Mutational analysis of a nanobody designed against a DUF1273 family protein

The target is a DUF1273 family protein from Oscillospiraceae.

Target sequence: MTEKAVCFSGHRPEKLPGKGDAGRSETVFIKDLLHTKIEQSIHEGYTKFYSGVARGIDLWAAQAVLDLKEKYPDIKLFCVKPVENQGDNFPEEDRLVYESVISRADSVLCTSTGYSRDCYAVRNRYMVENSEKLIAFVNNYRSGTGQTINYARRTGIMTDITDLSDIDFNMKYRQLEFE

Starting nanobody, numbered sequentially: EVQLVESGGGLVQAGDSLRLSCTASGRTLGFRPSAWFRQAPGKEREFVSVIYARYGYTDYADSVRGRFSISADSAKNTVYLQMNSLKPEDTAVYYCAVREYGVYDDGGPGVPITHWGQGTQVTVSS

The predicted pose of the binder on its target:
Amino acid sequence: MTEKAVCFSGHRPEKLPGKGDAGRSETVFIKDLLHTKIEQSIHEGYTKFYSGVARGIDLWAAQAVLDLKEKYPDIKLFCVKPVENQGDNFPEEDRLVYESVISRADSVLCTSTGYSRDCYAVRNRYMVENSEKLIAFVNNYRSGTGQTINYARRTGIMTDITDLSDIDFNMKYRQLEFE
Amino acid sequence: EVQLVESGGGLVQAGDSLRLSCTASGRTLGFRPSAWFRQAPGKEREFVSVIYARYGYTDYADSVRGRFSISADSAKNTVYLQMNSLKPEDTAVYYCAVREYGVYDDGGPGVPITHWGQGTQVTVSS
């Protein structure tokens, strides 16, 4: 069986509906949808999952992959850092999650020896180049996420794009969705 | 094929409690978002409560907040609604709903698929 890989792209919490607040329904909806898409990919035969481990979508995806390893022990998490000191300036709560994810990953690698203007783009291109599918959560295409989506399209891998600006996050109050 | 079966409805007096159950059969829905809705005679179906069990998140309509409690037991594939301090205006048919996204549909992300139960009647006399 050929092992197939997924990579992730998405915004930091501050740019997401719900702002990453665990008490907000928007945040729970995004996490649930992300978890669902990862599990679907597992059923489609994907076994390798690449995360850039940035705050927000990247870390939530990494956490979901690690949680799903309990049910699917053959899947693997590959963390790809842009620079060695990633995480050093994360808020404490995010840094603790980051450190836990890094310690539990099947592989951790770093794509640049130090900060440069392009180090994030280099990391993102590495992940796309080693994957057959990109799962992306985007709210604003004028972003690193948008650039990663454009690169994935030019590279010709499958893209599974969730445009968060098109989603009604008050779905629990919309009776018409259930009719 | 998924079937949702509600139980626990009935006729009670104001101030009483009831516990509704909703059990999924056919296949396990796991930690998928689950909700209760209700429809009183002559009114539109309205949201009562939702649970995202995986994330420990619950929410309630203002009219039931503090009186109703939603919970789930994934081992039994069952969602519960504990209804306390019942009032005559709680009289309705209560429906269980489980929402999943059509993850195997290539038509796009977030396309919801909702499974509905047949409903169970709750009647609260004064």

All structures here are computed, so every effect on binding is a prediction and not a measurement.

Step 1 combines R54Y, Y101R and V103L, which together are expected to reduce affinity. In the starting nanobody, Arg54 of CDR2 forms a salt bridge with target Asp32 and a hydrogen bond with His35. In CDR3, Tyr101 rests on target Leu33 and the Val103 backbone bonds to Gln40. The variant cannot be placed reliably, so its contacts are unknown, although tyrosine cannot supply the charge of Arg54.

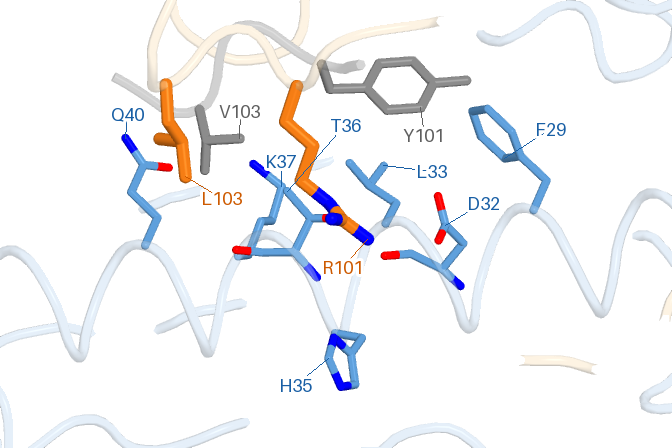
Y101R and V103L overlaid on the earlier pose near target Asp32, Leu33 and Gln40, with old side chains gray, new ones orange and target residues blue. Each close-up shows one of several predicted models, with close polar atoms joined by dashes; the text counts only contacts that most of the models share.

In step 2, Y52F, R54D and T114D are expected to reduce affinity sharply, and no dependable complex emerges. Tyr52 in CDR2 lies against target Val28 and Asp32, and Thr114 in CDR3 against Phe178. The new aspartates may be unfavorable because one would face the like charge of Asp32 and the other a nonpolar ring.

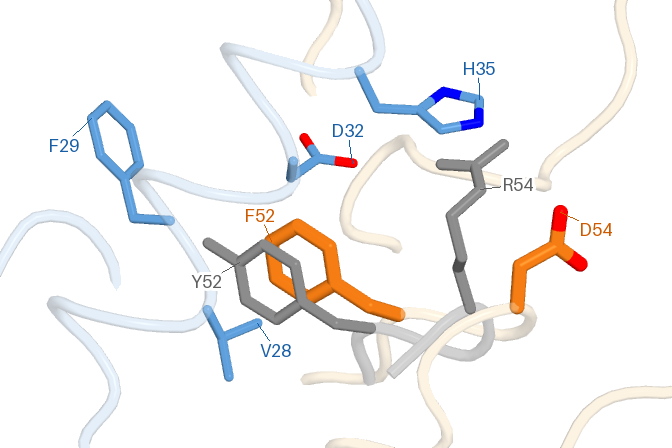
Y52F and R54D overlaid on the earlier pose near target Val28, Asp32 and His35.

Step 3 introduces P33R, D105L and T114L, with a large expected reduction in affinity. Pro33 in CDR1 touches target Asp32, Thr114 meets Phe178, and Asp105 in CDR3 has no stable partner. The variant's placement is uncertain, but arginine and leucine may be too large for the space that Pro33 and Thr114 occupy.

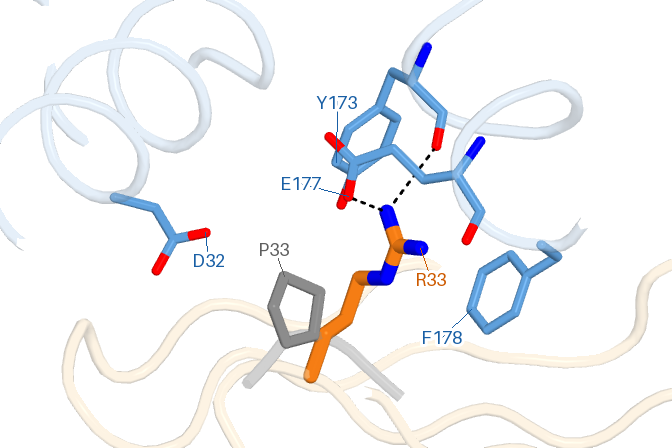
P33R with target Asp32, Glu177 and Phe178.

Step 4 brings Y101R, D105I and T114V, which are expected to enhance affinity greatly. Where Tyr101 leaned on target Leu33, Arg101 contacts Leu33 and Thr36 and forms salt bridges with Asp32 and Glu177, linking a helix to the target's C-terminal tail. Val114 keeps the Phe178 contact with a nonpolar side chain of threonine's shape, while Ile105 only grazes Glu44 and Met158. The binder's Gly108 gains backbone hydrogen bonds to Lys37 and Ile161, and framework Phe37 reaches Glu179, although Pro33 and Arg54 lose their interactions with Asp32. Arg101 is a plausible contributor, but step 1 shows that its benefit is not assured. This variant becomes the parent sequence.

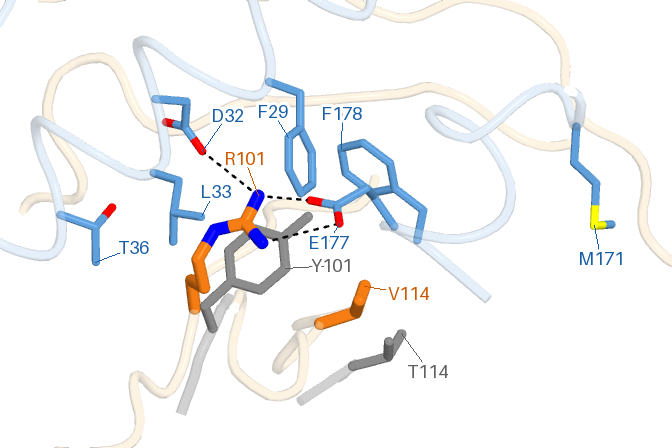
Y101R and T114V with target Asp32, Leu33, Glu177 and Phe178.

In step 5, D106F and V114N are expected to reduce affinity substantially, leaving the binding mode unresolved. Asp106 in CDR3 only skims target Thr159 and Ile161, whereas Val114 sits against Phe178. A polar amide is probably a poorer neighbor for that ring, though the added bulk at 106 may also matter.

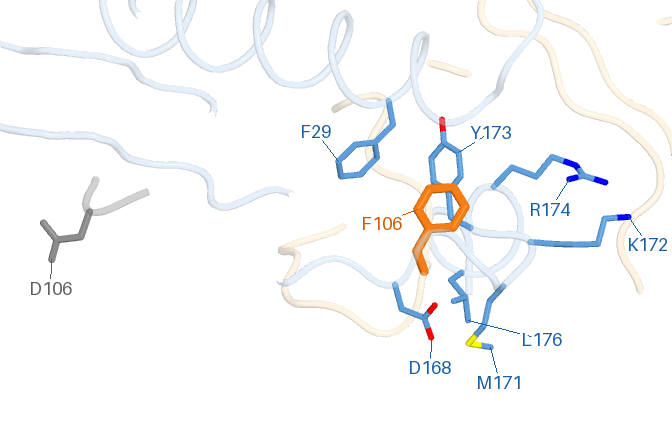
D106F overlaid on the earlier pose near target Phe29, Met171 and Tyr173.

Step 6 pairs Y55L with G108H and is expected to reduce affinity markedly. Tyr55 in CDR2 covers target Val28, Lys31 and Asp32 and hydrogen-bonds to the Lys31 backbone. Leucine, shorter and without a hydroxyl, keeps only the packing with Val28 and Lys31. His108 loses the backbone bonds that glycine made to Lys37 and Ile161. The nanobody shifts, and Arg101 gives up its salt bridges, which a new one between binder Arg32 and target Glu39 apparently cannot offset.

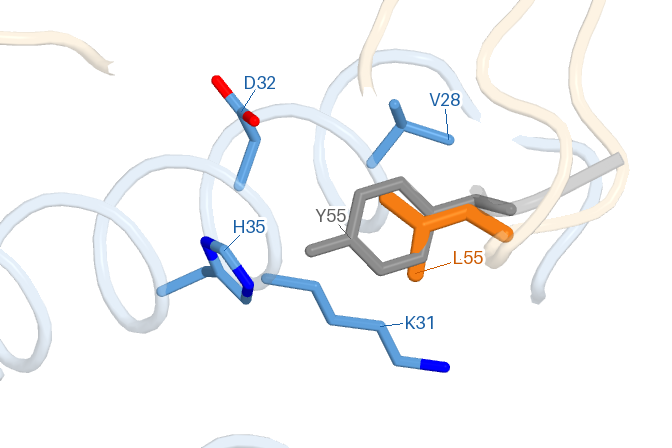
Y55L with target Val28, Lys31 and Asp32.

A large reduction in affinity is expected from Y52F and Y55D in step 7. Both tyrosines lie on the target helix around Val28 and Asp32, and the variant has no trustworthy placement. Aspartate at 55 would remove an aromatic surface and bring negative charge near Asp32, while phenylalanine at 52 lacks the hydroxyl.

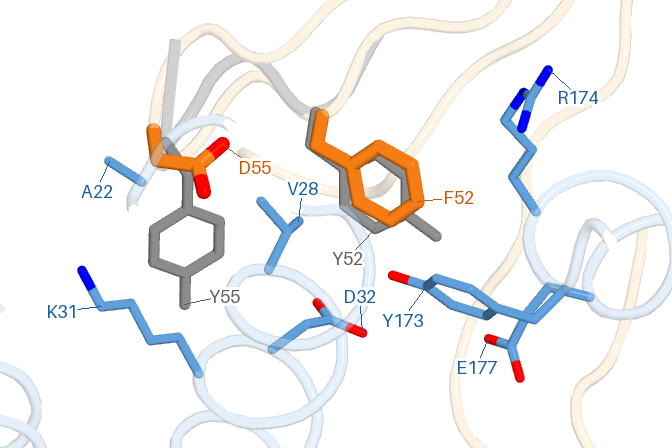
Y55D and Y52F overlaid on the earlier pose near target Val28, Lys31 and Asp32.

Step 8 tests R32D, V50L and Y55I, which are expected to reduce affinity considerably. The binder's Arg32 in CDR1 only brushes target Glu39, and Val50 in CDR2 contacts Phe178. The modeled complex is unreliable, but isoleucine cannot reproduce the Tyr55 hydrogen bond to Lys31, and leucine might crowd Phe178.

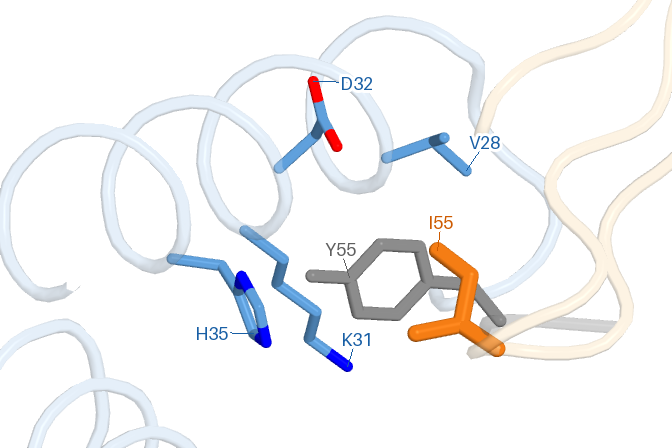
Y55I with target Val28, Lys31 and Asp32.

Step 9 makes G102V and Y104N in CDR3, and the pair is expected to enhance affinity substantially. Neither residue at 102 holds a target contact. Tyr104 lightly touched target Lys37 and Asp160, Asn104 merely brushes Asp160, and Arg101 loses its salt bridge to Asp32. The contacts do not explain the gain, which might instead reflect the loop's conformation. This variant is the new parent sequence.

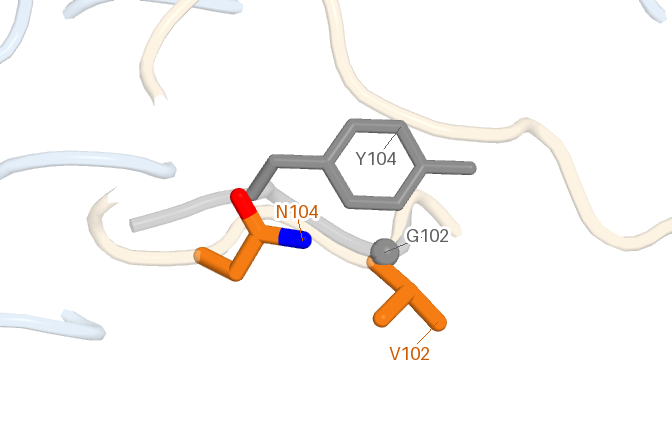
Y104N and G102V, with no target residue close enough to be drawn.

In step 10, V50L, I105E and G108Q are expected to reduce affinity strongly. Leu50 trades target Phe178 for Tyr173 and Leu176, and Glu105 loses the light contacts of isoleucine with Glu44, Thr159 and Asp160, a largely acidic group. Gln108 only grazes Lys37, whereas glycine bonded through its backbone to Lys37, Ile161 and Thr162. Arg101 regains Asp32, but as in step 6, a side chain at 108 seems to hinder the loop's close approach.

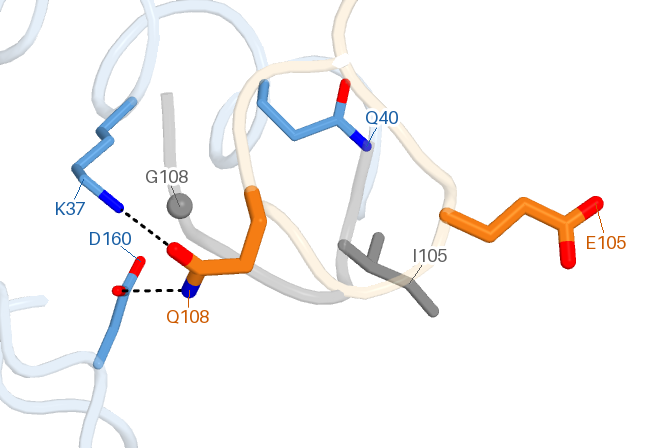
G108Q and I105E near target Lys37, Gln40 and Asp160, with the earlier binder overlaid on the new pose.

Step 11 combines D59K, V98R and G108R, with affinity expected to fall steeply. Asp59 in CDR2 hydrogen-bonds to target Tyr173, Val98 in CDR3 sits at the edge of Phe178, and Gly108 anchors the loop through its backbone. No credible complex results, so the effects of reversing the charge at 59 and enlarging the other residues cannot be separated.

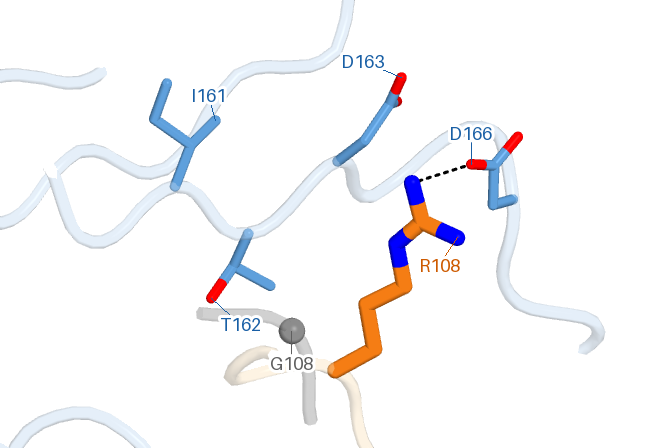
G108R with target Ile161, Thr162 and Asp163.

The step 12 mutations, R101Y, V103Y and G107T, are expected to reduce affinity greatly. Tyr101 rests on target Leu33 and Thr36 but lacks the arginine's Phe29 contact and Glu177 salt bridge. Val103 fitted against Thr36, Lys37 and Gln40, whereas the larger tyrosine lies farther along the helix at Gln40 and Glu44. Thr107 loses glycine's faint contacts with Lys37, Asp160 and Ile161. The nanobody moves, and the Gly108 hydrogen bonds disappear.

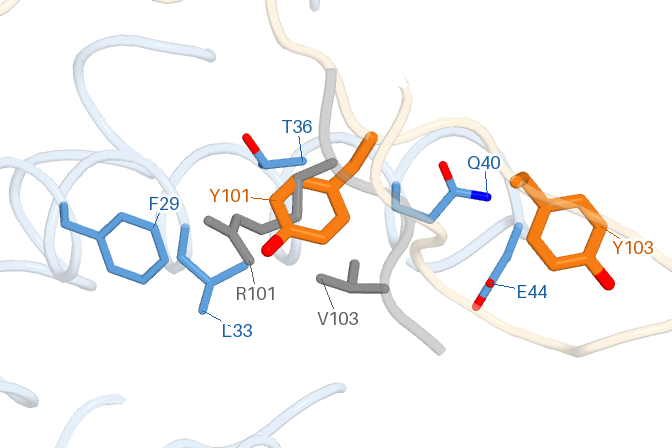
V103Y and R101Y near target Phe29, Leu33 and Gln40, with the earlier binder overlaid on the new pose.

Step 13 introduces R32H, V103Y and G107I and is expected to reduce affinity sharply. Binder position 32 has no lasting contact before or after. Tyr103 settles on target Glu39, Gln40 and His43, Ile107 finds no partner, and the shifted nanobody again loses the Gly108 hydrogen bonds, although Asp59 gains a salt bridge to Arg174. Since Arg101 is retained here, bulk at 103 or 107 probably suffices to dislodge the loop.

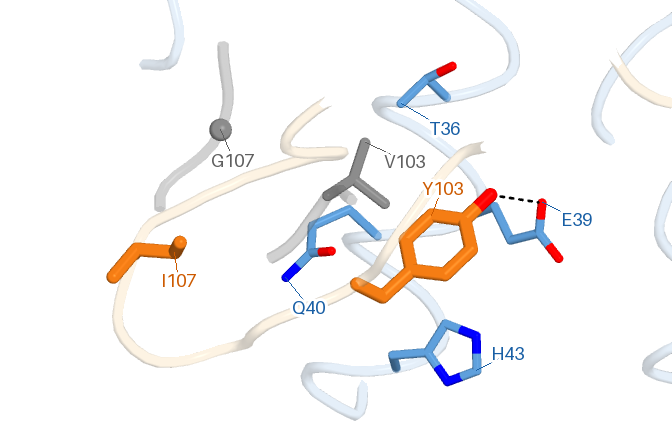
V103Y and G107I near target Glu39, Gln40 and His43, with the earlier binder overlaid on the new pose.

In step 14, Y52R, Y55W and D59W are expected to reduce affinity considerably. They replace the CDR2 tyrosines on target Val28 and Asp32 and the aspartate bonded to Tyr173. The variant's position cannot be established, but tryptophan may not match the shape or hydrogen-bond geometry of Tyr55, and arginine lacks the ring of Tyr52.

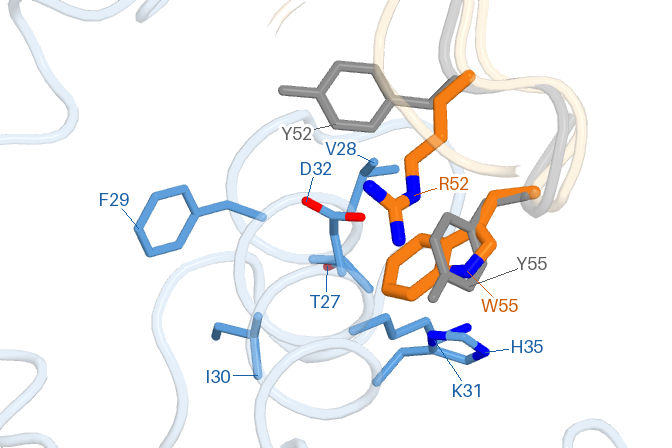
Y55W and Y52R overlaid on the earlier pose near target Val28, Lys31 and Asp32.

Step 15 applies G30S, F31T and P109F, which are expected to enhance affinity. The CDR1 positions 30 and 31 stay clear of the target throughout. In CDR3, Pro109 only skimmed target Phe29, Leu33, Thr162 and Ile167, whereas Phe109 nestles against Phe29, Thr162 and Ile167, suggesting that its ring fills a mostly hydrophobic patch. Binder Pro33 and Val50 gain contact with Leu176, and Tyr52 hydrogen-bonds to Asp32, although Gly108 loses its bonds to Ile161 and Thr162. These mutations are carried into the parent sequence.

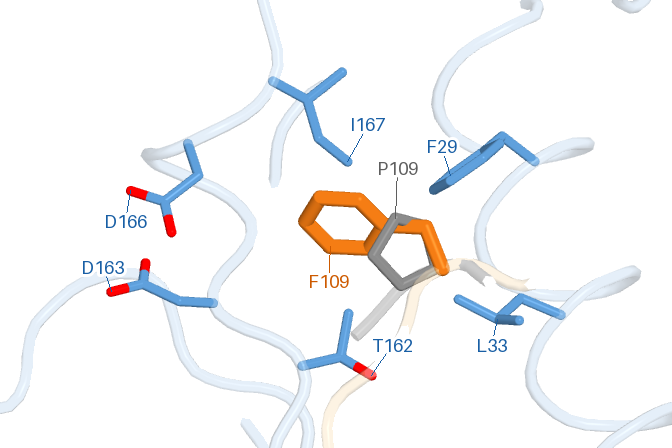
P109F with target Phe29, Thr162 and Ile167.

V98Q and R99T, in step 16, are expected to reduce affinity markedly. Position 98 remains at the margin of target Phe178. Arg99 in CDR3 forms a salt bridge with Asp32, bonds to the Leu176 backbone and lies along Glu177 and Phe178, while the short, neutral threonine keeps only Phe178. The complex shifts and binder Val50 and Tyr52 leave Leu176, suggesting that the arginine helps hold the tail in place.

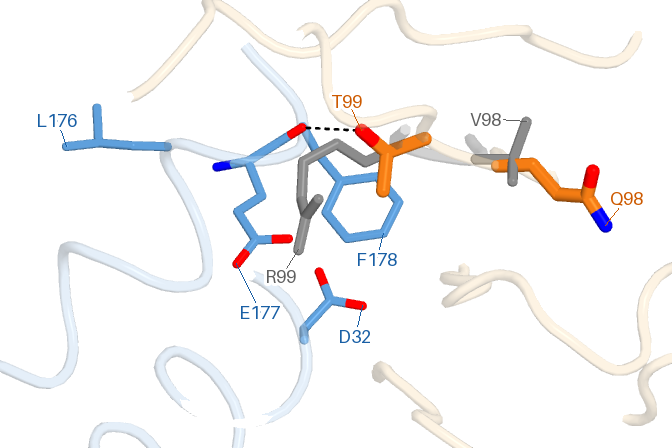
R99T and V98Q with target Asp32, Leu176, Glu177 and Phe178.

Step 17 combines Y57A, V98Y and D106I, for a large expected reduction in affinity. Tyr57 in CDR2 spans target Gly23, Ser25, Val28 and Leu176 and hydrogen-bonds to the Arg174 backbone, while Val98 and Asp106 make only marginal contacts. The variant has no well-defined placement, and alanine's inability to span that surface is a likely factor.

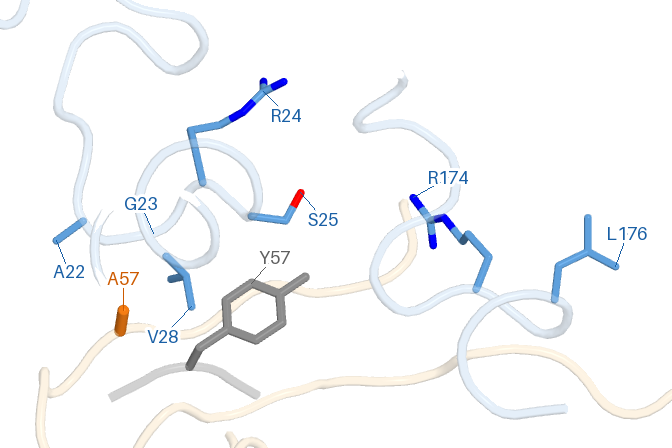
Y57A with target Gly23, Ser25, Val28, Arg174 and Leu176.

In step 18, V50P and Y57L are expected to reduce affinity substantially, again without a reliable complex. Val50 supports target Leu176 and Phe178, and proline could distort the binder's strand there. Leucine at 57 stays hydrophobic but lacks the reach and hydroxyl of tyrosine.

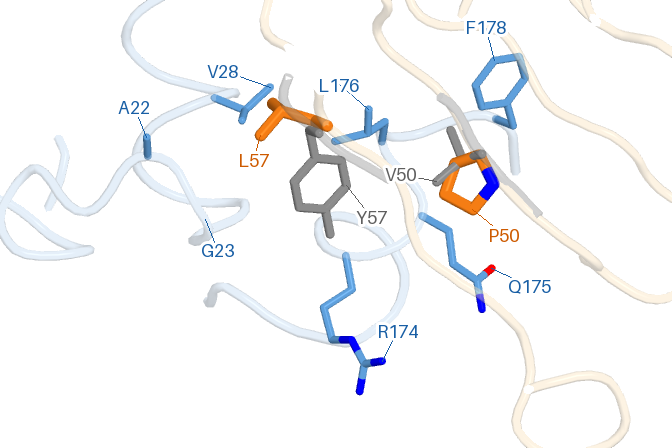
Y57L and V50P overlaid on the earlier pose near target Val28, Arg174, Leu176 and Phe178.

The best design is that of step 15, which carries G30S, F31T, Y101R, G102V, Y104N, D105I, P109F and T114V. Its interface is modeled with confidence, and its expected affinity is far above that of the starting nanobody.

Final sequence: EVQLVESGGGLVQAGDSLRLSCTASGRTLSTRPSAWFRQAPGKEREFVSVIYARYGYTDYADSVRGRFSISADSAKNTVYLQMNSLKPEDTAVYYCAVRERVVNIDGGFGVPIVHWGQGTQVTVSS

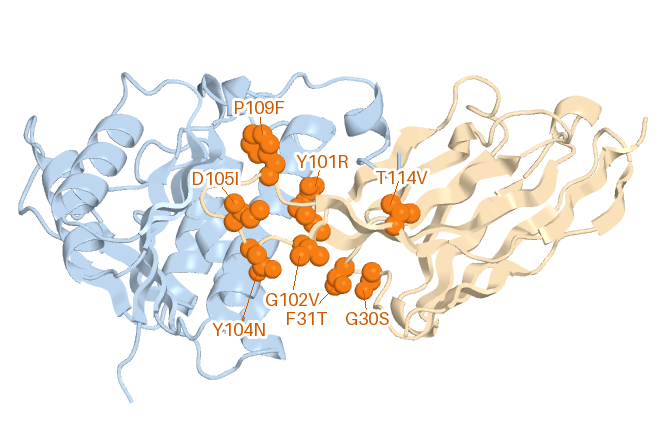
The final complex, with the target pale blue, the binder pale orange and side chains that differ from the start as orange spheres.

Because every step changes several residues, preferences at single positions remain inferences. The predictions favor a binder that grips both the target helix from Val28 to Gln40 and the C-terminal tail. Target Phe178 suits nonpolar surroundings, supplied by binder Pro33, Ala35, Phe37, Val50, Ala97 and Val114. Arginines at 99 and 101 complement target Asp32 and Glu177, while Arg54 bonds to His35 and Asp59 pairs with Arg174. Tyrosines at 52, 55 and 57 combine packing around Val28 with hydrogen bonding. In CDR3, the models favor a compact valine at 103, glycines at 107 and 108 near Lys37, and an aromatic ring at 109 against Phe29 and Ile167. They disfavor acidic residues facing Asp32, charged or amide side chains at 114, replacement of the CDR2 tyrosines, and added bulk at 103, 107 or 108.